# Edits to a minibinder against a Bacillota histidine kinase/HSP90-like ATPase domain

A glutamate projects from a helix of the target, between a polar stretch of surface and a patch of methionine, isoleucine and leucine side chains. The target was a histidine kinase/HSP90-like ATPase domain-containing protein from Bacillota, and the binder was a helical miniprotein of 63 residues. All structures and outcomes here came from computational modelling of the interface, and none was measured.

Target sequence: MDNIVLKIPKKSEYMSTVRLTSSAIVNMSSFNVDEIQDIKVIISEICTFFIKNIEKYTESLEITYEIHKDKVIVEVTDLNEGQLPAINELQNDMSIMIIESLADNYTFDSENKKIIFEKIKK

Starting binder: MTPEEALARHLLQHYSDAEVIKGVLRRVAKRVLGDAGSTPEEIEAKIAELHRALDEVIAAMAQ

Modelled complex:
């Protein structure tokens, strides 16, 4: 199992960089094209969600890629002070719906400003 | 605005490749409706609806 950590400025202009870097990282695995696109979309939606819901931008977003033989586990943490809304306040949130739909599993940790998902190779 | 149009506009704000967006819409629909027990025919109809909404939004933006 390999572990890669990316810290990026918490700014919308870095989302294409996040997607490109994520693509390069997961392309080292045997994911198919659709799986790679889903991983990139999920990560980008998570970052966008943090930009929208935690209104501090001084510190970075931190993305941890845990690469396994048959899956990847990705953790996105907002290093700024603050707290995400509770999950029950987000039932109509488009980013959460997309994350939930495309990920094989996900965890929402509002207190630690962390969203974790896994994508399993098919 | 319909929910389908709102989703299309959200994806177009963040992604530029219409084929990527159509793939995402297909996979979201398969997951959501599959979990709800929809038939393959119902799922394909929803995908077509989502793709038409995307095409309509793209066309409206091009005017």
């Amino acid at each position: 199992m390999d572990n890669i950590v990316l810290k990026i400025p918490k700014k919308s202009e870095y989302m294409s960089t996040v997607r490109l870097t994520s693509s390069a990282i997961v392309n080292m695995s045997s994911f198919n094209v659709d799986e790679i696109q889903d991983i990139k979309v999920i990560i980008s939606e998570i970052c966008t969600f943090f930009i929208k819901n935690i209104e501090k931008y001084t510190e970075s977003l931190e993305i941890t890629y845990e690469i396994h033989k048959d899956k990847v586990i990705v953790e996105v943490t907002d290093l700024n002070e603050g707290q995400l809304p509770a999950i029950n306040e987000l039932q109509n949130d488009m980013s959460i719906m997309i994350i939930e739909s495309l990920a094989d599993n996900y965890t929402f940790d509002s207190e630690n400003k962390k969203i974790i998902f896994e994508k399993i190779k098919k | 605005m319909t929910p389908e149009e709102a989703l299309a506009r959200h994806l177009l704000q963040h992604y530029s490749d219409a084929e990527v967006i159509k793939g995402v819409l297909r996979r979201v629909a398969k997951r959501v409706l599959g979990d709800a027990g929809s038939t393959p025919e119902e799922i394909e109809a929803k995908i077509a609806e989502l793709h038409r909404a995307l095409d309509e939004v793209i066309a409206a933006m091009a005017q």

That glutamate, target Glu45, formed hydrogen bonds with His10 in the binder's first helix and Tyr15 in the following loop. Binder Leu7 and Val28 lay on the nonpolar patch. From the binder's second helix, Arg27 formed salt bridges with target Asp34 and Asp38, while Arg31 hydrogen-bonded to the target backbone at Ser101 and Ala103. Each mutant was built from, and compared with, the current lead, meaning the best design up to that point.

## L7F

With L7F, predicted affinity decreased. Leu7, in the binder's first helix, rested against target Met94 and Met97. Phenylalanine kept those neighbours and also reached target Ile98, so the contacts alone did not explain the decline. A rigid ring may have fitted the patch less comfortably than leucine. The starting design remained the current lead.

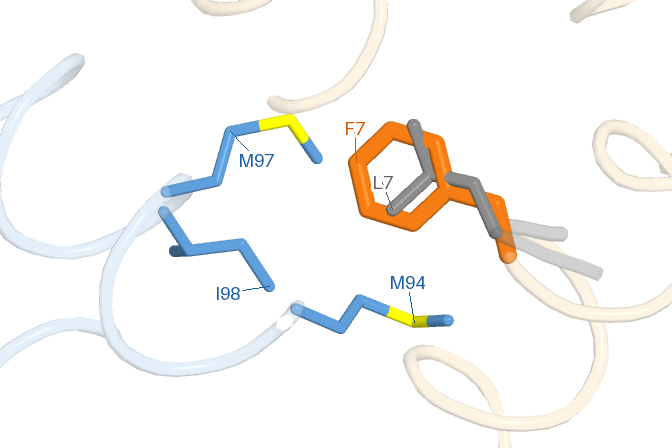
Binder edit L7F, with the old side chain in gray, the new one in orange, and target Met94, Met97 and Ile98 in blue. Throughout, dashed lines are the polar contacts of just the one model drawn; the text goes by what most predictions agree on, which may be fewer bonds.

## V20N

V20N left predicted affinity about the same. Val20, early in the binder's second helix, lay against target Gln37, and asparagine did likewise. This polar neighbour apparently tolerated either a small hydrocarbon or a small amide. The edit was not kept.

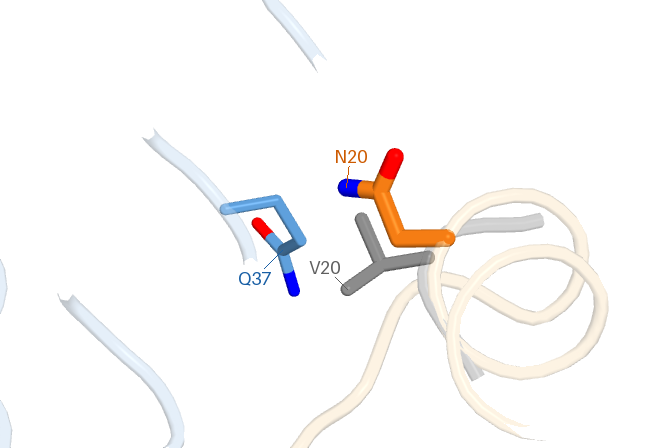
Binder edit V20N beside target Gln37.

## A6E

The A6E mutant was predicted to bind about as well as the current lead. Ala6, in the binder's first helix, only grazed target Met94, and glutamate engaged it no further. The new charge found no partner, which suggested a position at the margin of the interface. Alanine stayed.

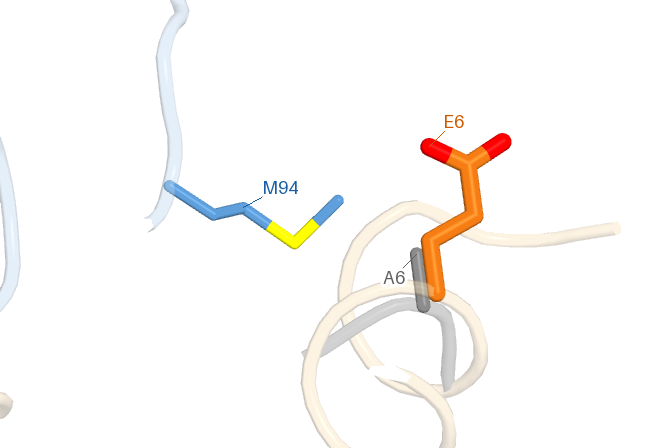
Binder edit A6E near target Met94.

## H10Q

H10Q made no appreciable difference to the predicted stability of the complex. Binder His10 hydrogen-bonded to target Glu45 and lay against both it and Met94. Glutamine preserved these contacts, added a hydrogen bond to target Ser95 and reached target Ile98.

Nearby, binder His14 gained hydrogen bonds to target Ser44 and Glu45, while binder Tyr15 lost its bond to Glu45 and its contact with target Arg19. The gains and losses may have cancelled out. The current lead was unchanged.

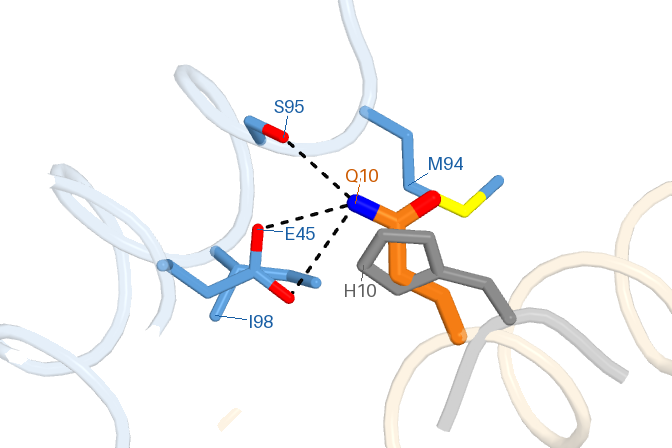
Binder edit H10Q among target Glu45, Met94, Ser95 and Ile98.

## V24Y and V28W

Together, V24Y and V28W were predicted to destabilize the complex severely. Both valines sat in the binder's second helix, Val24 against target Val41 and Val28 against target Met97, Ser101 and Leu102. The mutant could not be placed reliably on the target, so its contacts were unknown. The aromatic rings probably demanded more room than this helix face allowed, although neither edit could be blamed individually. Both were dropped.

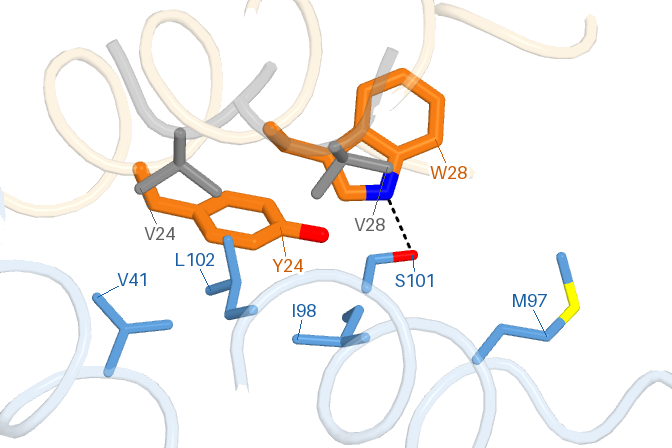
Binder edits V24Y and V28W with target Val41, Met97, Ile98, Ser101 and Leu102.

## V28I

V28I improved the modelled interface. Binder Val28 had touched target Met97, Ser101 and Leu102, whereas isoleucine rested on Ser101 and Leu102 alone. No new partner explained the gain. Isoleucine keeps the branched, nonpolar character of valine and adds one carbon, so it may have filled the space beside target Leu102 more snugly. This mutant became the current lead.

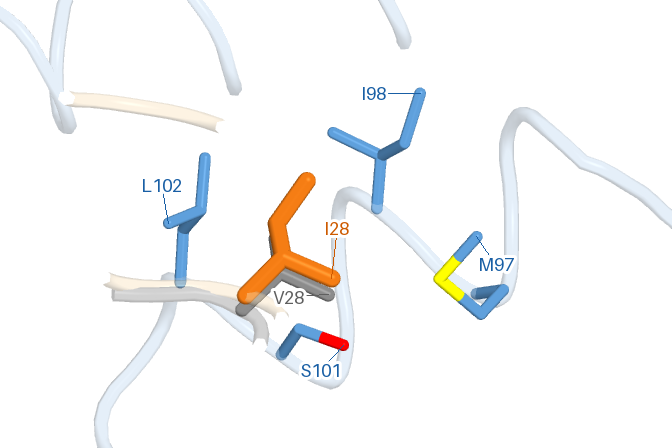
Binder edit V28I facing target Met97, Ile98, Ser101 and Leu102.

## L11K

After L11K, predicted affinity was far lower. Leu11, in the binder's first helix, had only brushed target Glu45 and Ile98, yet with lysine there the model found no dependable binding arrangement. The nearby acid might have seemed a promising partner for a positive charge. However, partly burying lysine is costly, and the leucine may also have supported the packing of the binder's own helices. Leucine was retained.

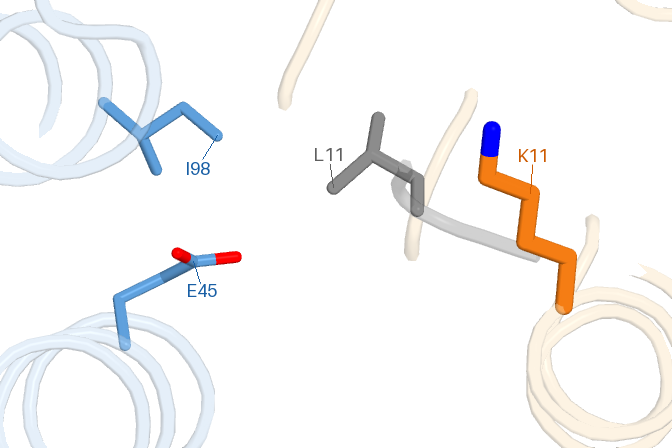
Binder edit L11K, laid onto the current lead's pose, with target Glu45 and Ile98.

## Y15R and V20N

The mutant combining Y15R and V20N was predicted to bind much worse. In the current lead, the binder's loop residue Tyr15 lay against target Arg19 and Val41 and hydrogen-bonded to target Ser44, Glu45 and the Val41 backbone. Arginine gave up these interactions and brought its positive charge close to that of Arg19. Binder Asn20 still met target Gln37, as valine had.

Because V20N alone had been neutral in the starting design, Y15R was the likelier cause, plausibly through repulsion with no new interaction to offset it. Neither edit was carried forward.

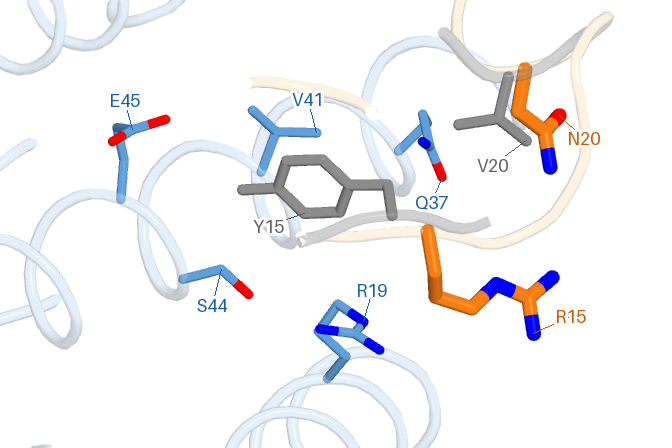
Binder edits Y15R and V20N with target Arg19, Gln37, Val41, Ser44 and Glu45.

## H10E and V32K

When H10E and V32K were made together, predicted affinity increased. Binder Glu10 still lay against target Glu45 and Met94. It lost histidine's hydrogen bond to Glu45 and put a like charge beside it, but formed a salt bridge with target Lys52. In the binder's second helix, Val32 had scarcely reached target Ser101, while Lys32 settled against target Met97, a contact suited to the long hydrocarbon stem of lysine.

Elsewhere, binder Val24 gained contact with target Leu102, and binder Tyr15 exchanged target Arg19 for Lys40. The benefit could not be assigned to either edit from this mutant, and both entered the current lead.

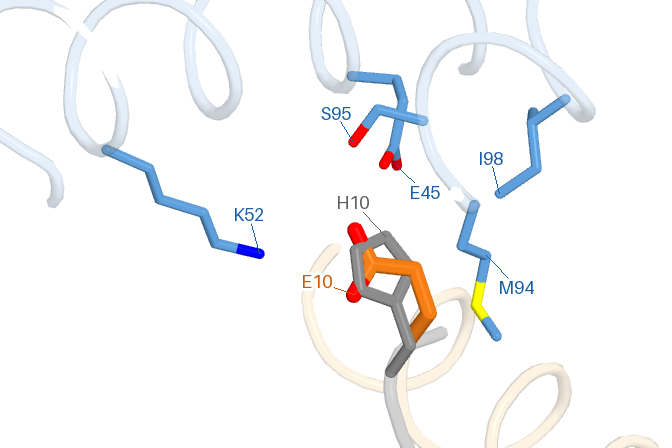
Binder edit H10E with target Glu45, Lys52, Met94, Ser95 and Ile98.

## I28Q

With I28Q, the modelled interface deteriorated sharply. Binder Ile28 had covered target Ser101 and Leu102, and the glutamine mutant yielded no trustworthy placement. An amide pressed against leucine would give up water without gaining hydrogen bonds from that side chain. Alongside the earlier edits here, this suggested a preference for a compact nonpolar residue. Isoleucine stayed.

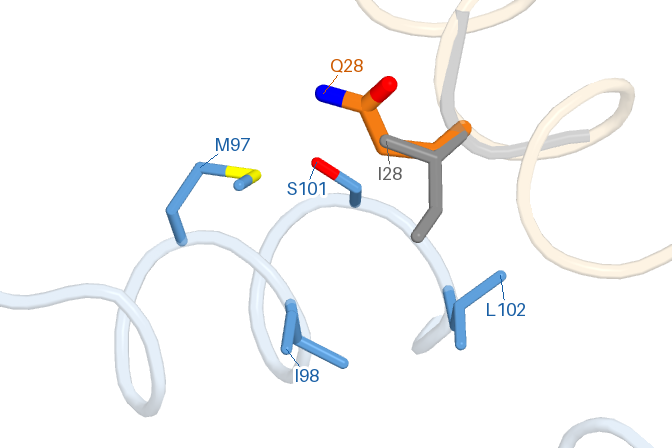
Binder edit I28Q, laid onto the current lead's pose, with target Met97, Ile98, Ser101 and Leu102.

## E10Q

E10Q left predicted affinity essentially unchanged. Glutamine at binder position 10 gave up the salt bridge to target Lys52 but replaced the like-charge encounter with target Glu45 with a hydrogen bond. It kept its contact with target Met94, bonded to Ser95 and touched Ile98, while binder His14 came to rest against Glu45.

The tie suggested that a negative charge was not essential at this position, and hinted that V32K had contributed to the earlier gain. The current lead kept Glu10.

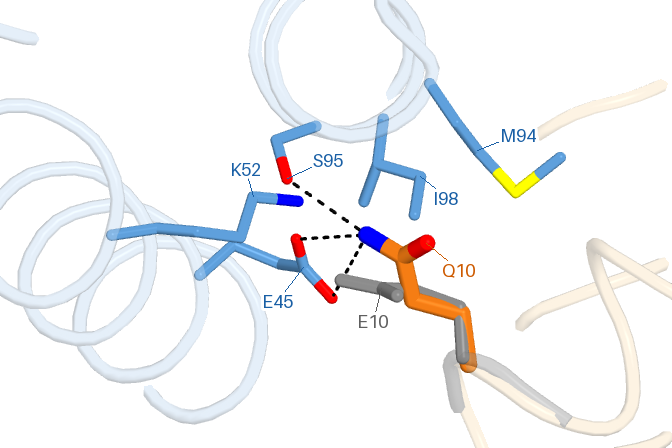
Binder edit E10Q with target Glu45, Lys52, Met94, Ser95 and Ile98.

## Y15N

Y15N was predicted to stabilize the complex. In the current lead, binder Tyr15 leaned on target Lys40 and Val41 and hydrogen-bonded to the backbone of target Gln37. Asparagine surrendered the ring's packing and made its own hydrogen bond to Gln37.

Meanwhile, binder Leu11 gained contact with target Ile98, and binder His14 with target Glu45. A smaller, uncharged loop residue may have let the first helix seat more closely. This mutant became the current lead.

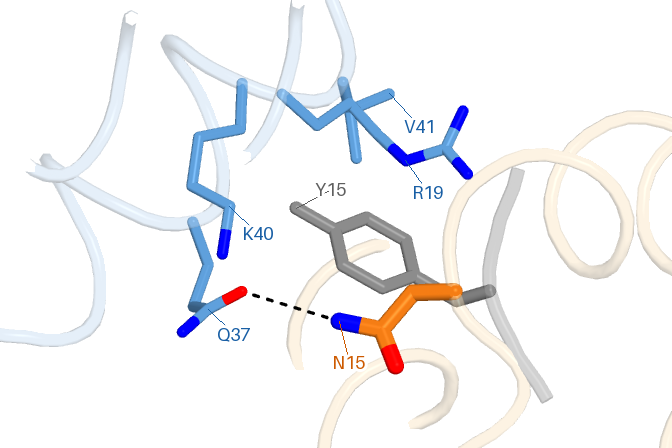
Binder edit Y15N near target Arg19, Gln37, Lys40 and Val41.

## Q13F

For Q13F, predicted affinity was lower. Gln13, in the binder's first helix, made only glancing contact with target Arg19, Glu45 and Thr48, and phenylalanine merely skimmed Arg19 and Thr48. Binder Arg31 gained a hydrogen bond to the backbone of target Glu100. These contacts did not account for the loss, though an exposed nonpolar ring may have suited the polar rim poorly. The edit was discarded.

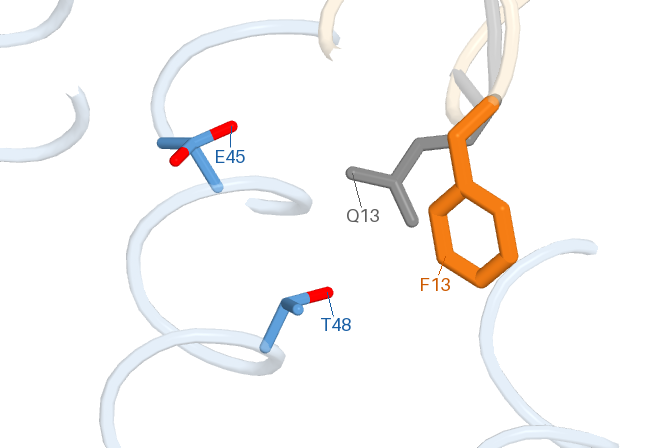
Binder edit Q13F near target Glu45 and Thr48.

## E10H

E10H, which restored the starting residue, greatly decreased predicted affinity. In the current lead, binder Glu10 lay against target Glu45 and Met94 and no longer bridged to Lys52. Histidine kept that packing and replaced the like-charge pairing with a hydrogen bond to Glu45, which looked favorable locally.

However, binder Asn15 lost its hydrogen bond to target Gln37. Histidine had matched glutamine when the loop carried tyrosine, so its cost may have depended on the seating adopted with Asn15. Glutamate was retained.

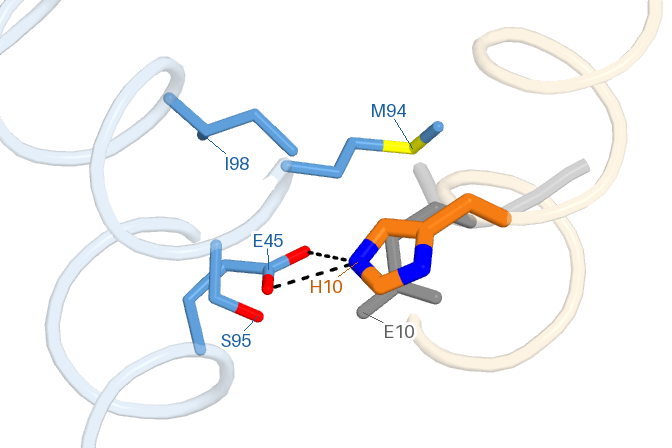
Binder edit E10H among target Glu45, Met94, Ser95 and Ile98.

## H14D and K30Q

The pair H14D and K30Q was predicted to destabilize the complex strongly. His14, at the end of the binder's first helix, nestled against target Val41, Ser44 and Glu45 and hydrogen-bonded to Ser44 and Glu45. Aspartate kept only the backbone hydrogen bond to target Arg19 and the packing against Ser44, and it set a negative charge near Glu45. The bond from binder Asn15 to target Gln37 also disappeared.

Binder position 30, in the second helix, had no lasting target contact as either lysine or glutamine. H14D was therefore the more plausible cause, although it was not tested alone. Neither edit was kept.

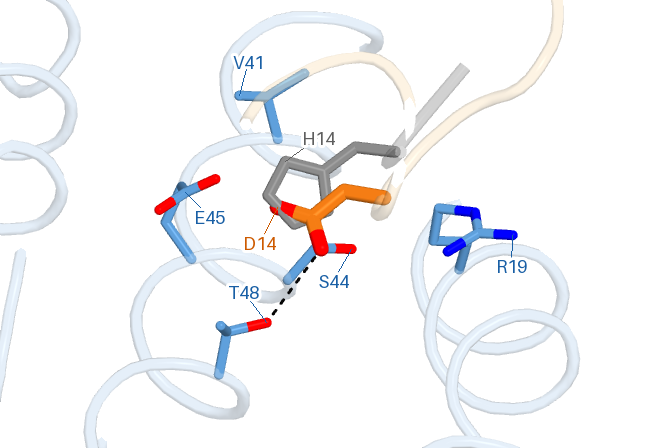
Binder edit H14D with target Arg19, Val41, Ser44, Glu45 and Thr48.

## E10Y

The E10Y mutant was predicted to bind far worse. Tyrosine kept glutamate's packing against target Glu45 and Met94, reached Ile98, and hydrogen-bonded to Glu45 and Ser95. The losses lay elsewhere. Binder Leu11 left target Ile98, and binder Asn15 lost its bond to target Gln37. Binder His14 picked up target Thr48 but lost its hydrogen bond to Ser44.

As with histidine, a ring here may have made its own contacts at the expense of the neighbouring helix and loop. The current lead stood.

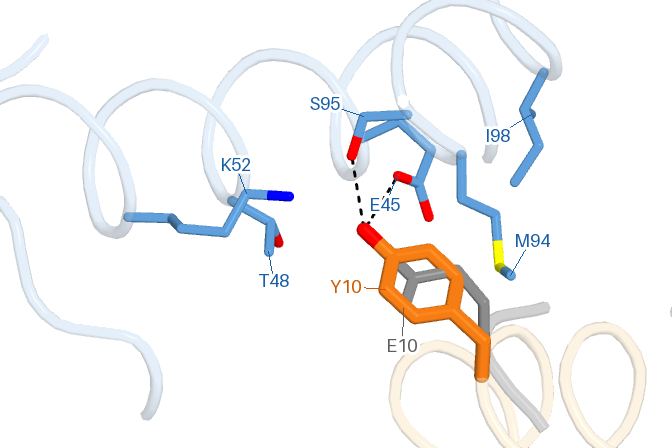
Binder edit E10Y with target Glu45, Thr48, Lys52, Met94, Ser95 and Ile98.

## The design carrying H10E, Y15N, V28I and V32K

The best design overall carried H10E, Y15N, V28I and V32K. It was predicted to bind far better than the starting binder, and its interface was modelled with confidence.

Final binder: MTPEEALARELLQHNSDAEVIKGVLRRIAKRKLGDAGSTPEEIEAKIAELHRALDEVIAAMAQ

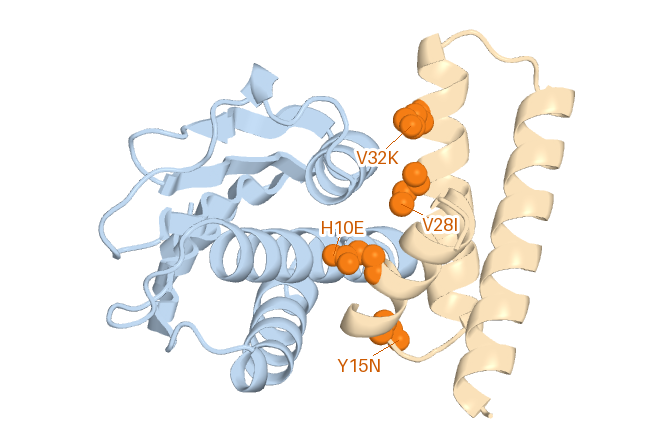
The whole final complex, with the target in pale blue, the binder in pale orange and the side chains that differ from the start as orange spheres.

## What the predictions favored against this target

Over the target's nonpolar patch, the predictions favored aliphatic side chains of moderate size. Binder Leu7 covered target Met94, Met97 and Ile98, and binder Leu11 met Ile98. From the binder's second helix, Val24 and Ile28 lay against target Leu102, and Lys32 against target Met97. Binder Arg27 paired with target Asp34 and Asp38, and binder Arg31 bonded to the target backbone at Ser101 and Ala103, though neither arginine was tested by an edit.

Along the polar stretch, the favored arrangement had binder His14 hydrogen-bonding to target Ser44 and Glu45, and a small neutral amide, binder Asn15, bonding to target Gln37. Binder position 10 did well with glutamate, and equally with glutamine when compared before the loop edit. Position 20 accepted valine or asparagine, and position 6 alanine or glutamate.

On the binder, the predictions argued against phenylalanine at 7 or 13, paired large aromatics at 24 and 28, lysine at 11, glutamine at 28, and a ring at 10 once Asn15 was present. Arginine at 15 near target Arg19 and aspartate at 14 near target Glu45 were probably unfavorable too, though each came with a second edit. Extra contacts at an edited residue were a poor guide to predicted affinity, because its neighbours could lose their own at the same time.